# Shaping a minibinder around a phenylalanine of CsrA

A phenylalanine sits amid the hydrophobic strands of this site on Pseudomonas CsrA, the carbon storage regulator.

Target sequence: MLVIGREVGEIIVIGDDIRIMVVESRDGVVRFGVEAPREVPVHRAEVYKRIKEAEQGLISPEPTSSRIGPRRGLAC

Starting 72-residue minibinder: SMKLYLTIILEKDDDGEYPVKLEIRAENGSSDAFYIFASKDLEKSRRFFNRIVREARELEKNLDIEVKVIPL

Predicted complex (target, then binder):
């Protein structure tokens, strides 16, 4: 039986590996989470976009002028 | 109980990867979206996508959910 909007918790599982859950519920507003148990990374869509932007700027620079090294390195 | 709307989407991004996106919408308007798989190998992503779609449609039979599918 599916119960949504009242408690934080797991609500459905797709296939045995994609687990959909409520991670926050208040004032009639629900936030969802998704978890995969293995090496398949799951990201919120906005986080995925930030990861892709970071890869373009830090890991996979444009070939125009960044072949010598990053223009701004992290102190690590 | 509350009805959920699941949308499962196979995309191609600018980096040559084929991510699978899951959108989750509740009938009260709340929604979130997630990327749940990605590969530069289209066949690998398509296989994951097709499996997730098949499994999600099985859930429609027993739960108050509706599944929408957007292939590449």
């Amino acid at each position: 039986m599916l119960v949504i909007g009242r408690e934080v918790g797991e609500i459905i599982v797709i296939g045995d590996d994609i687990r959909i859950m409520v991670v926050e519920s208040r004032d009639g507003v629900v936030r969802f989470g998704v978890e995969a148990p293995r090496e398949v990374p799951v990201h919120r869509a906005e986080v995925y976009k930030r990861i892709k932007e970071a890869e373009q700027g830090l890991i996979s620079p444009e070939p125009t002028s960044s072949r010598i090294g990053p223009r701004r390195g992290l102190a690590c | 109980s509350m009805k959920l709307y699941l949308t499962i989407i196979l995309e191609k991004d600018d980096d040559g990867e084929y991510p699978v996106k899951l959108e989750i919408r509740a009938e009260n308007g709340s929604s979130d979206a997630f990327y749940i798989f990605a590969s530069k190998d289209l066949e690998k992503s398509r296989r994951f996508f097709n499996r997730i779609v098949r499994e999600a449609r099985e859930l429609e039979k027993n739960l108050d959910i509706e599944v929408k599918v957007i292939p590449l």

All structures and outcomes here are computed from predicted interfaces rather than measured.

The binder's third strand initially lies against that phenylalanine, target Phe32, while its helix meets target Ile14 and an acidic loop faces target Lys52. Each candidate changes binder residues in the parent sequence, the best design so far, and its changes carry forward only if it replaces that parent.

## Asp13 to Gly, Leu63 to Phe

Q: Is predicted binding gained or reduced with these changes?

A: Reduced. Binder Gly13 gives up the loop's hydrogen bond to target Tyr48 and its salt bridge with Lys52. Binder Phe63 reaches target Leu2 and Ile4, where leucine only grazed Ile12, but binder Leu6 leaves target Ile20. The new packing apparently cannot repay the losses.

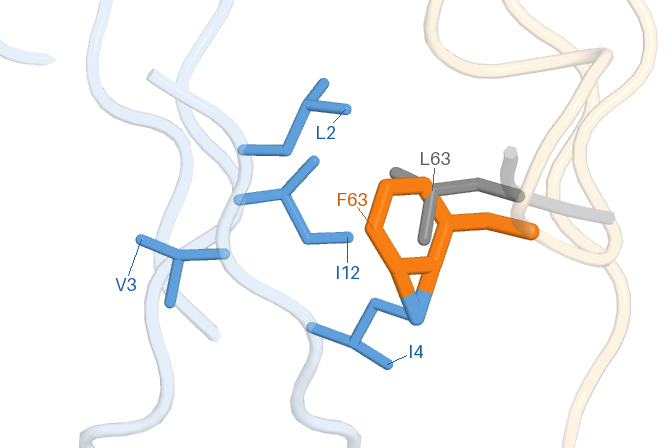
Leu63 to Phe, with the old side chain grey, the new one orange, and target Leu2, Ile4 and Ile12 blue. In every panel, a dashed line is a polar contact in that particular model; the description keeps to bonds found in a majority of the models.

## Glu17 to Ser, Glu55 to Ile

Q: True or false: this candidate is predicted to bind less well than the parent sequence.

A: True, far less well, and no reliable complex emerges. Serine cannot keep binder Glu17's salt bridge with target Lys52. Branched isoleucine may also fit poorly where helical binder Glu55 rested against target Ile14 and Gly15.

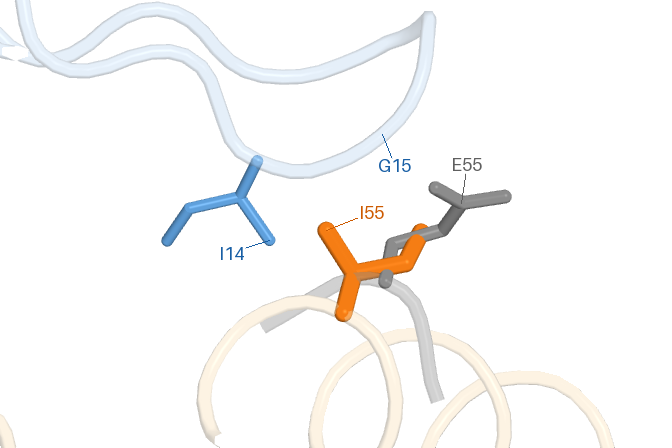
Glu55 to Ile beside target Ile14 and Gly15.

## Phe34 to Leu, Glu55 to Lys

Q: Is modelled complex formation favoured or disfavoured by this pair?

A: Strongly disfavoured, leaving the binder's placement uncertain. In the parent, third-strand Phe34 spans target Phe32 through Val34 and Val42 through Arg44. Leucine may underfill that broad surface, though the charge reversal at binder position 55 could also be responsible.

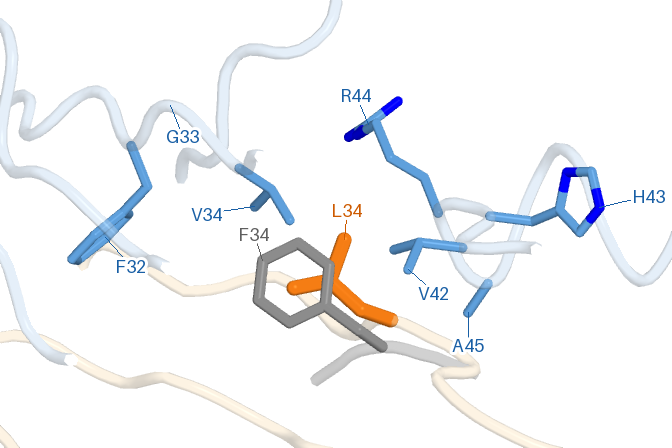
Phe34 to Leu among target Phe32, Val34, Val42 and Arg44.

## Glu17 to Gly, Phe34 to Trp

Q: Is this candidate expected to be a poorer binder than the parent sequence?

A: Yes, far poorer, with no dependable bound arrangement. Glycine removes a charged partner of target Lys52, and tryptophan may be too bulky for the space binder Phe34 occupied. The two effects cannot be separated.

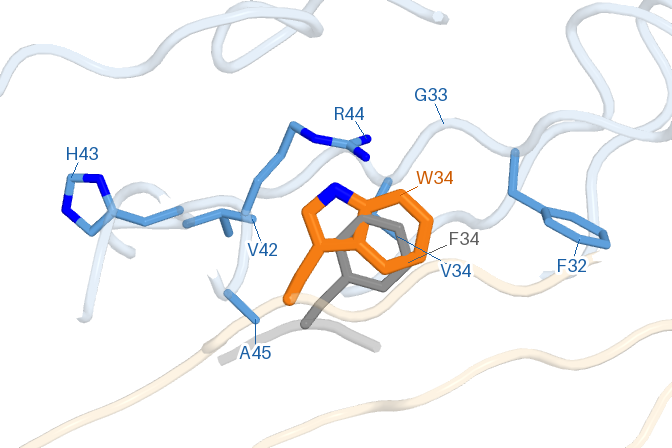
Phe34 to Trp among target Phe32, Val34, Val42 and Arg44.

## Asn28 to Gln, Leu59 to Tyr

Q: Is computed binding gained or reduced here?

A: Greatly reduced, and the binder cannot be placed with confidence. Its loop residue Asn28 hydrogen-bonded to the target's Gly28 backbone, which longer glutamine may overshoot. Tyrosine may crowd target Ile14, where the binder's helical Leu59 rested.

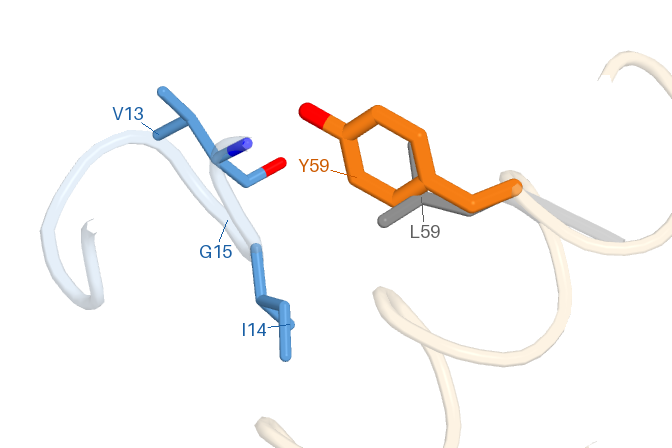
Leu59 to Tyr, laid onto the parent's pose, near target Val13, Ile14 and Gly15.

## Glu17 to Asp, Ile65 to Val

Q: True or false: with these changes, the binder is no longer expected to bind as well.

A: False; it is predicted to bind better and becomes the parent sequence. Binder Asp17 keeps the salt bridge to target Lys52 with a shorter side chain. Val65, on the binder's fourth strand, brushes target Ile12, whereas isoleucine made no lasting contact. These small differences do not clearly explain the gain.

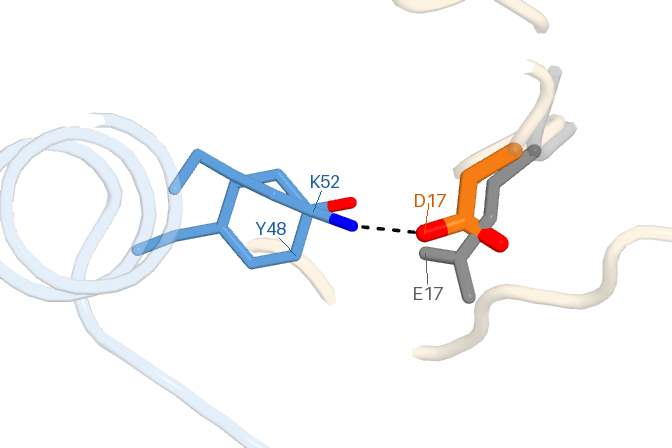
Glu17 to Asp near target Tyr48 and Lys52.

## Pro19 to Val, Glu55 to Trp

Q: Do these changes favour or disfavour the predicted complex?

A: They disfavour it heavily, and no trustworthy structure results. Binder Pro19 lay against target Tyr48, and its ring may have stiffened the acidic loop. Tryptophan may be too large beside target Ile14 and Gly15.

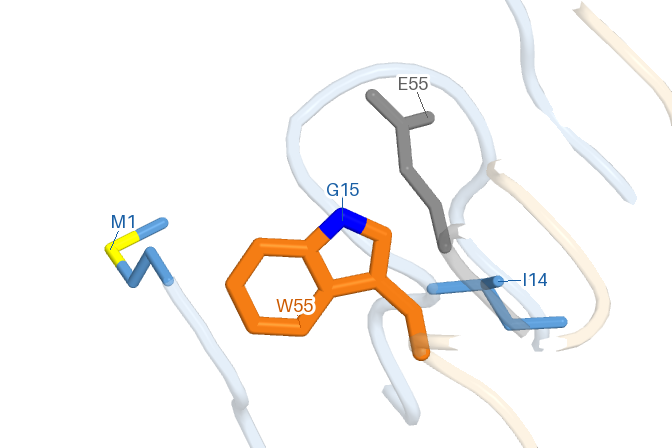
Glu55 to Trp near target Met1, Ile14 and Gly15.

## Ser30 to His, Asp32 to Gln

Q: Is this candidate a poorer predicted binder than its parent?

A: Yes, much poorer. On the binder's third strand, His30 hydrogen-bonds to the target backbone at Gly28 and touches Val29, whereas serine engaged Val30. Binder Gln32 still holds target Phe32 and adds Arg31, but loses the salt bridge to Arg44. That lost charge pair may matter more than the extra packing, which includes binder Ile36 reaching target Ile18.

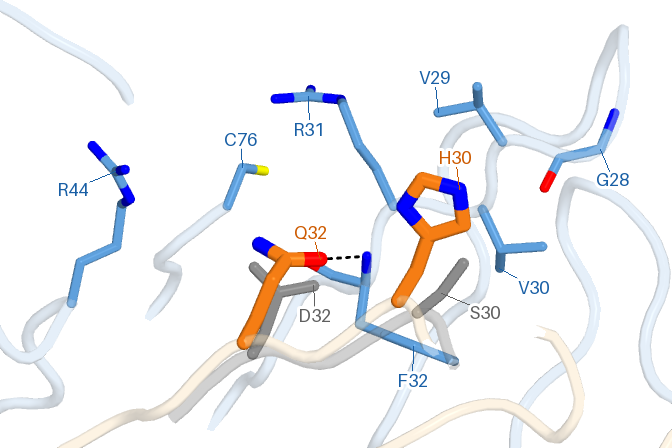
Ser30 to His and Asp32 to Gln near target Gly28, Val30, Phe32 and Arg44.

## Asp32 to Ser, Ile36 to Ser, Arg51 to Lys, Leu63 to Phe

Q: Is modelled binding gained or reduced with this set?

A: Sharply reduced, with no convincing complex to inspect. The serines remove the charge that paired with target Arg44 and the hydrophobic bulk that covered target Val42. Lysine could still pair with target Asp17, while phenylalanine may disturb packing at target Ile12. No single cause is isolated.

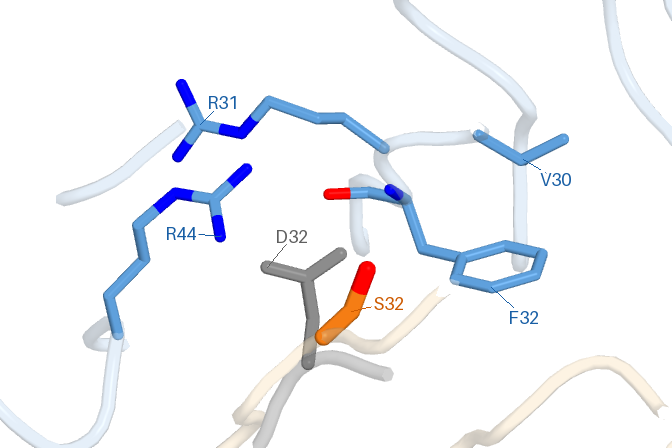
Asp32 to Ser, laid onto the parent's pose, near target Phe32 and Arg44.

## Met2 to Lys, Leu4 to Ile, Asp17 to Tyr, Asn28 to Gln

Q: True or false: this candidate falls short of its parent in predicted binding.

A: True, by a wide margin, and its bound position is unresolved. Lysine introduces charge where methionine met target Ile4, and tyrosine cannot form a salt bridge with target Lys52. The other changes may alter packing on target Ile11 and Phe32 and the hydrogen bond to target Gly28.

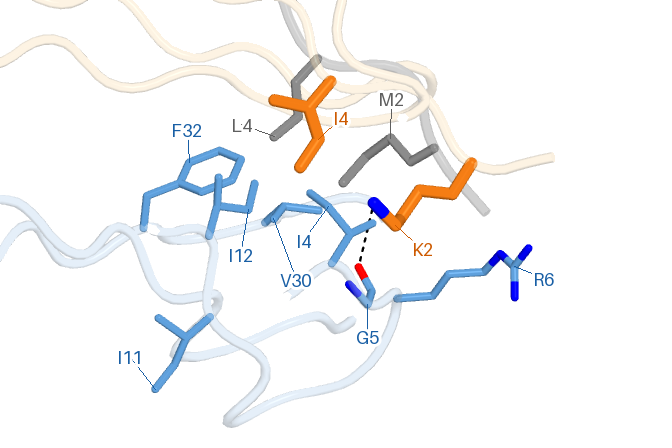
Met2 to Lys and Leu4 to Ile near target Ile4, Ile11 and Phe32.

## Leu4 to Phe, Asp13 to Val, Asp17 to Ser, Tyr35 to Arg

Q: Is computed complex formation favoured or disfavoured by this combination?

A: Strongly disfavoured, without a credible placement. The binder's loop loses the acids that engaged target Tyr48 and Lys52. Arginine replaces the third-strand ring that covered target Ala45 and Tyr48, perhaps bringing unwelcome positive charge toward their lysine-bearing helix.

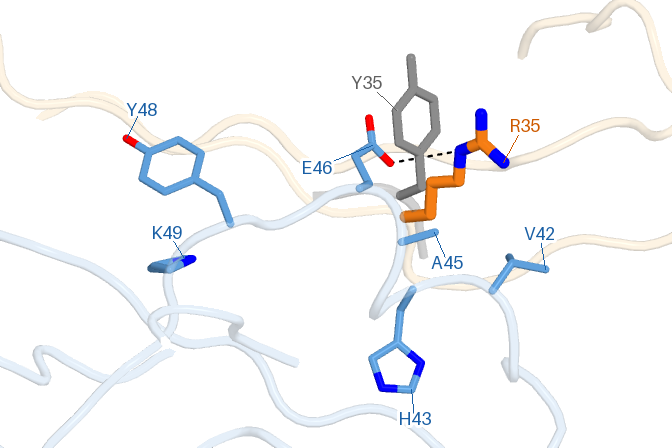
Tyr35 to Arg near target His43, Ala45, Tyr48 and Lys49.

## Asp32 to Trp, Glu55 to Leu

Q: Is this candidate modelled as a poorer binder than the parent sequence?

A: Yes, far poorer, and its geometry is uncertain. Tryptophan cannot replace binder Asp32's salt bridge to target Arg44 and may crowd target Phe32. Leucine removes a negative charge near target Asp17, but any relief seems insufficient.

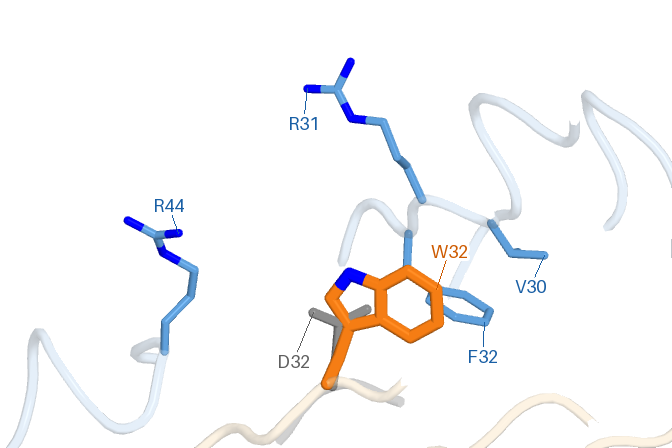
Asp32 to Trp beside target Arg31, Phe32 and Arg44.

## Asp15 to Asn, Ile24 to Val

Q: Is predicted binding gained or reduced with this pair?

A: Neither; it is about unchanged, so the parent sequence stays. Binder Asn15 loses the salt bridge to target Lys52, but escapes the like charge of target Glu55 and hydrogen-bonds to target Gln56, plausibly an even trade. Val24, on the binder's second strand, still touches target Ile20 and Phe32.

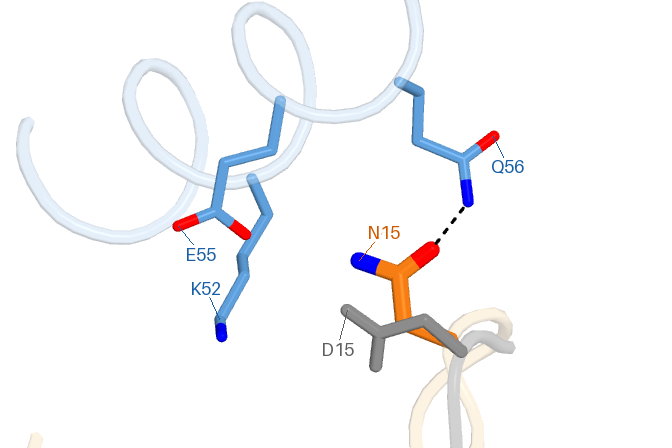
Asp15 to Asn near target Lys52, Glu55 and Gln56.

## Asp17 to Gly, Leu63 to Met

Q: True or false: these changes weaken modelled binding.

A: True, it is predicted to bind less well. Binder Met63 preserves contact with target Ile12, and some packing appears elsewhere. Binder Gly17, however, drops the salt bridge to target Lys52 and may loosen its loop, making it the likelier cause.

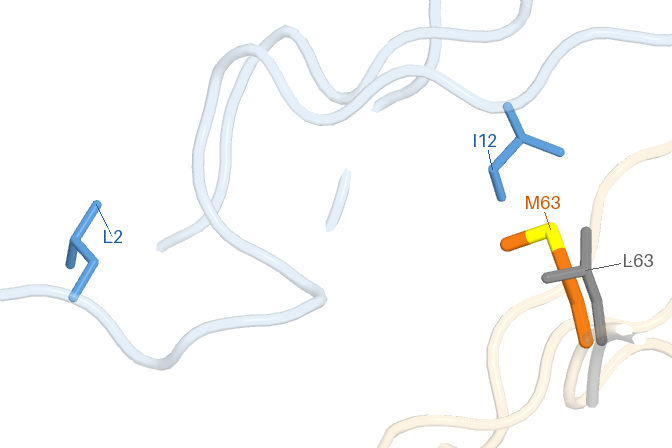
Leu63 to Met near target Leu2 and Ile12.

## Asp15 to His, Ile36 to Trp

Q: Is predicted complex formation favoured or disfavoured here?

A: Heavily disfavoured. Binder His15 trades its salt bridge with target Lys52 for a hydrogen bond to Gln56. Binder Trp36 reaches target Ile18 as well as Val42, but binder Ala26 leaves target Phe32. Since the candidate with neutral Asn15 held level, the large ring may be shifting the binder's sheet.

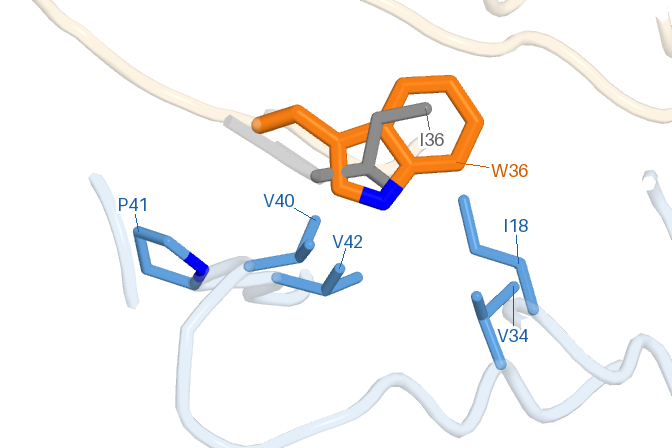
Ile36 to Trp near target Ile18, Val40 and Val42.

## Ile36 to Leu, Leu63 to Gln

Q: Is this candidate expected to bind more poorly than its parent?

A: No, it is a better predicted binder and becomes the parent sequence. Binder Leu36 stays on target Val42, while binder Phe48 gains target Val40. Binder Gln63 releases target Ile12, which binder Val65 now meets more fully. Repacking around both changes may explain the gain.

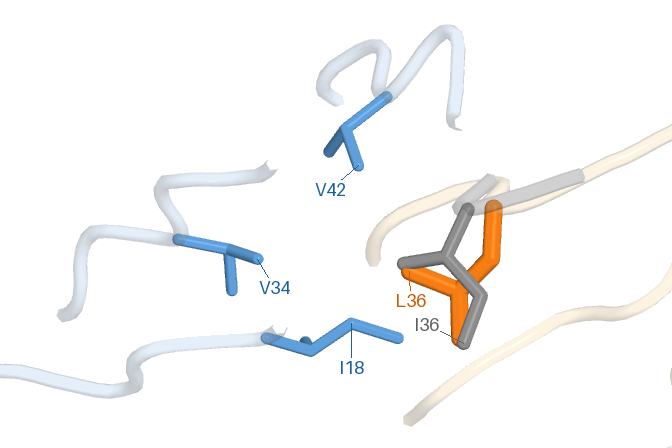
Ile36 to Leu near target Ile18, Val34 and Val42.

## Ile24 to Val, Glu55 to Asn

Q: Is computed binding gained or reduced with these changes?

A: Reduced. Binder Val24 retains target Ile20 and Phe32, and binder Asn55 retains target Ile14 and Gly15 while shedding a like charge near target Asp17. The contacts do not explain the loss. Val24 was tolerated alongside Asn15, which tentatively points to Asn55.

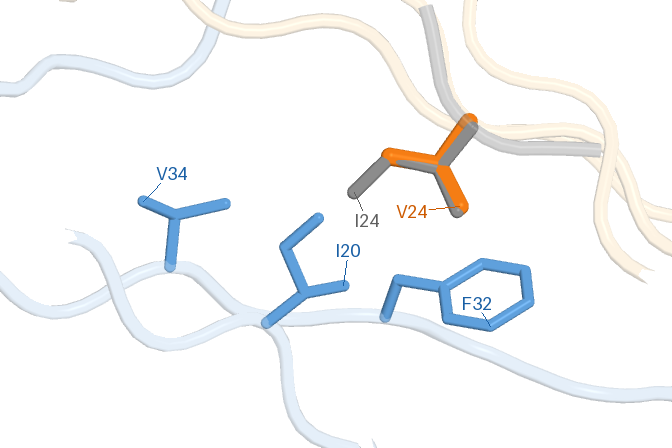
Ile24 to Val near target Ile20, Phe32 and Val34.

## Leu4 to Ile, Phe37 to His, Leu59 to Ala, Asp64 to Asn

Q: True or false: this candidate no longer matches its parent in predicted binding strength and binds less well.

A: False; it is predicted to bind better, and these changes are kept. Binder Ile4 adds target Ile11 to its contacts with Ile12 and Phe32, and binder His37 forms a backbone hydrogen bond with target Pro41. Binder Ala59 leaves target Ile14 and only skims Val13, perhaps making room for binder Gln63, which now meets target Ile12 and hydrogen-bonds to the Val13 backbone. Binder Asn64 grazes target Ile12. No one change can take the credit.

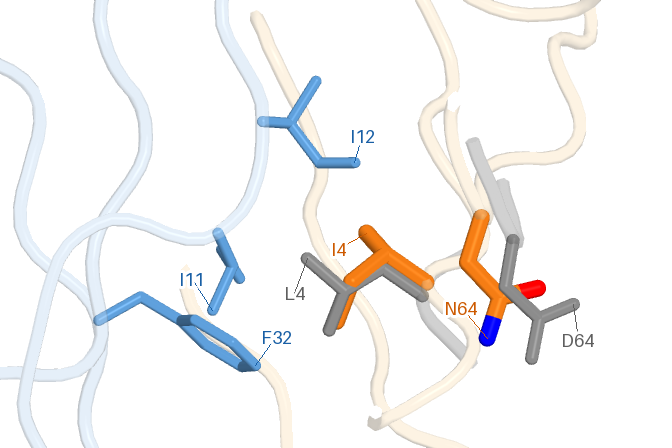
Leu4 to Ile and Asp64 to Asn near target Ile11, Ile12 and Phe32.

## The resulting design

The best design carries Leu4 to Ile, Glu17 to Asp, Ile36 to Leu, Phe37 to His, Leu59 to Ala, Leu63 to Gln, Asp64 to Asn and Ile65 to Val. Its interface is confidently modelled, and its predicted binding is far better than the starting design's.

Final sequence: SMKIYLTIILEKDDDGDYPVKLEIRAENGSSDAFYLHASKDLEKSRRFFNRIVREAREAEKNQNVEVKVIPL

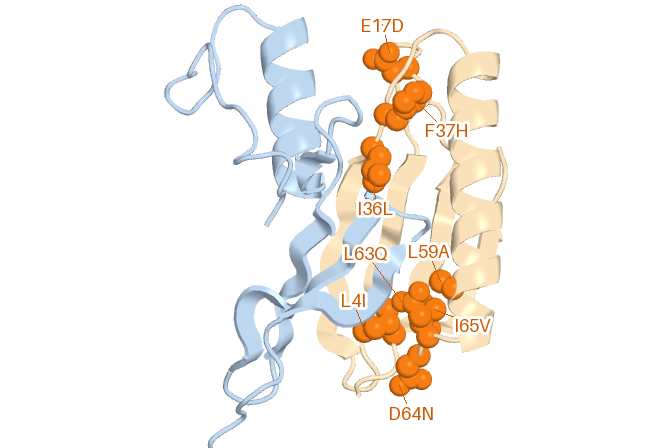
The whole complex, with the target pale blue, the binder pale orange and side chains that differ from the start as orange spheres.

## What CsrA wants from a binder

The predictions favour a third strand that hydrogen-bonds to the target backbone and carries small Ser30, acidic Asp32 for target Arg44, aromatic Phe34 and Tyr35, and medium-sized Leu36. They also favour aliphatic side chains at binder positions 4, 24 and 26 around target Phe32, and loop acids at binder positions 13 and 17 facing target Tyr48 and Lys52. The charge at binder position 15 appears more negotiable.

Because changes always came in groups, the cautions are inferences. The predictions discourage tryptophan at binder positions 32, 34 and 36, aromatic rings at 59 and 63, and lengthening Asn28. They also favour keeping binder Glu55 against target Ile14 and Gly15, since every candidate replacing it fares worse, despite its nearness to target Asp17.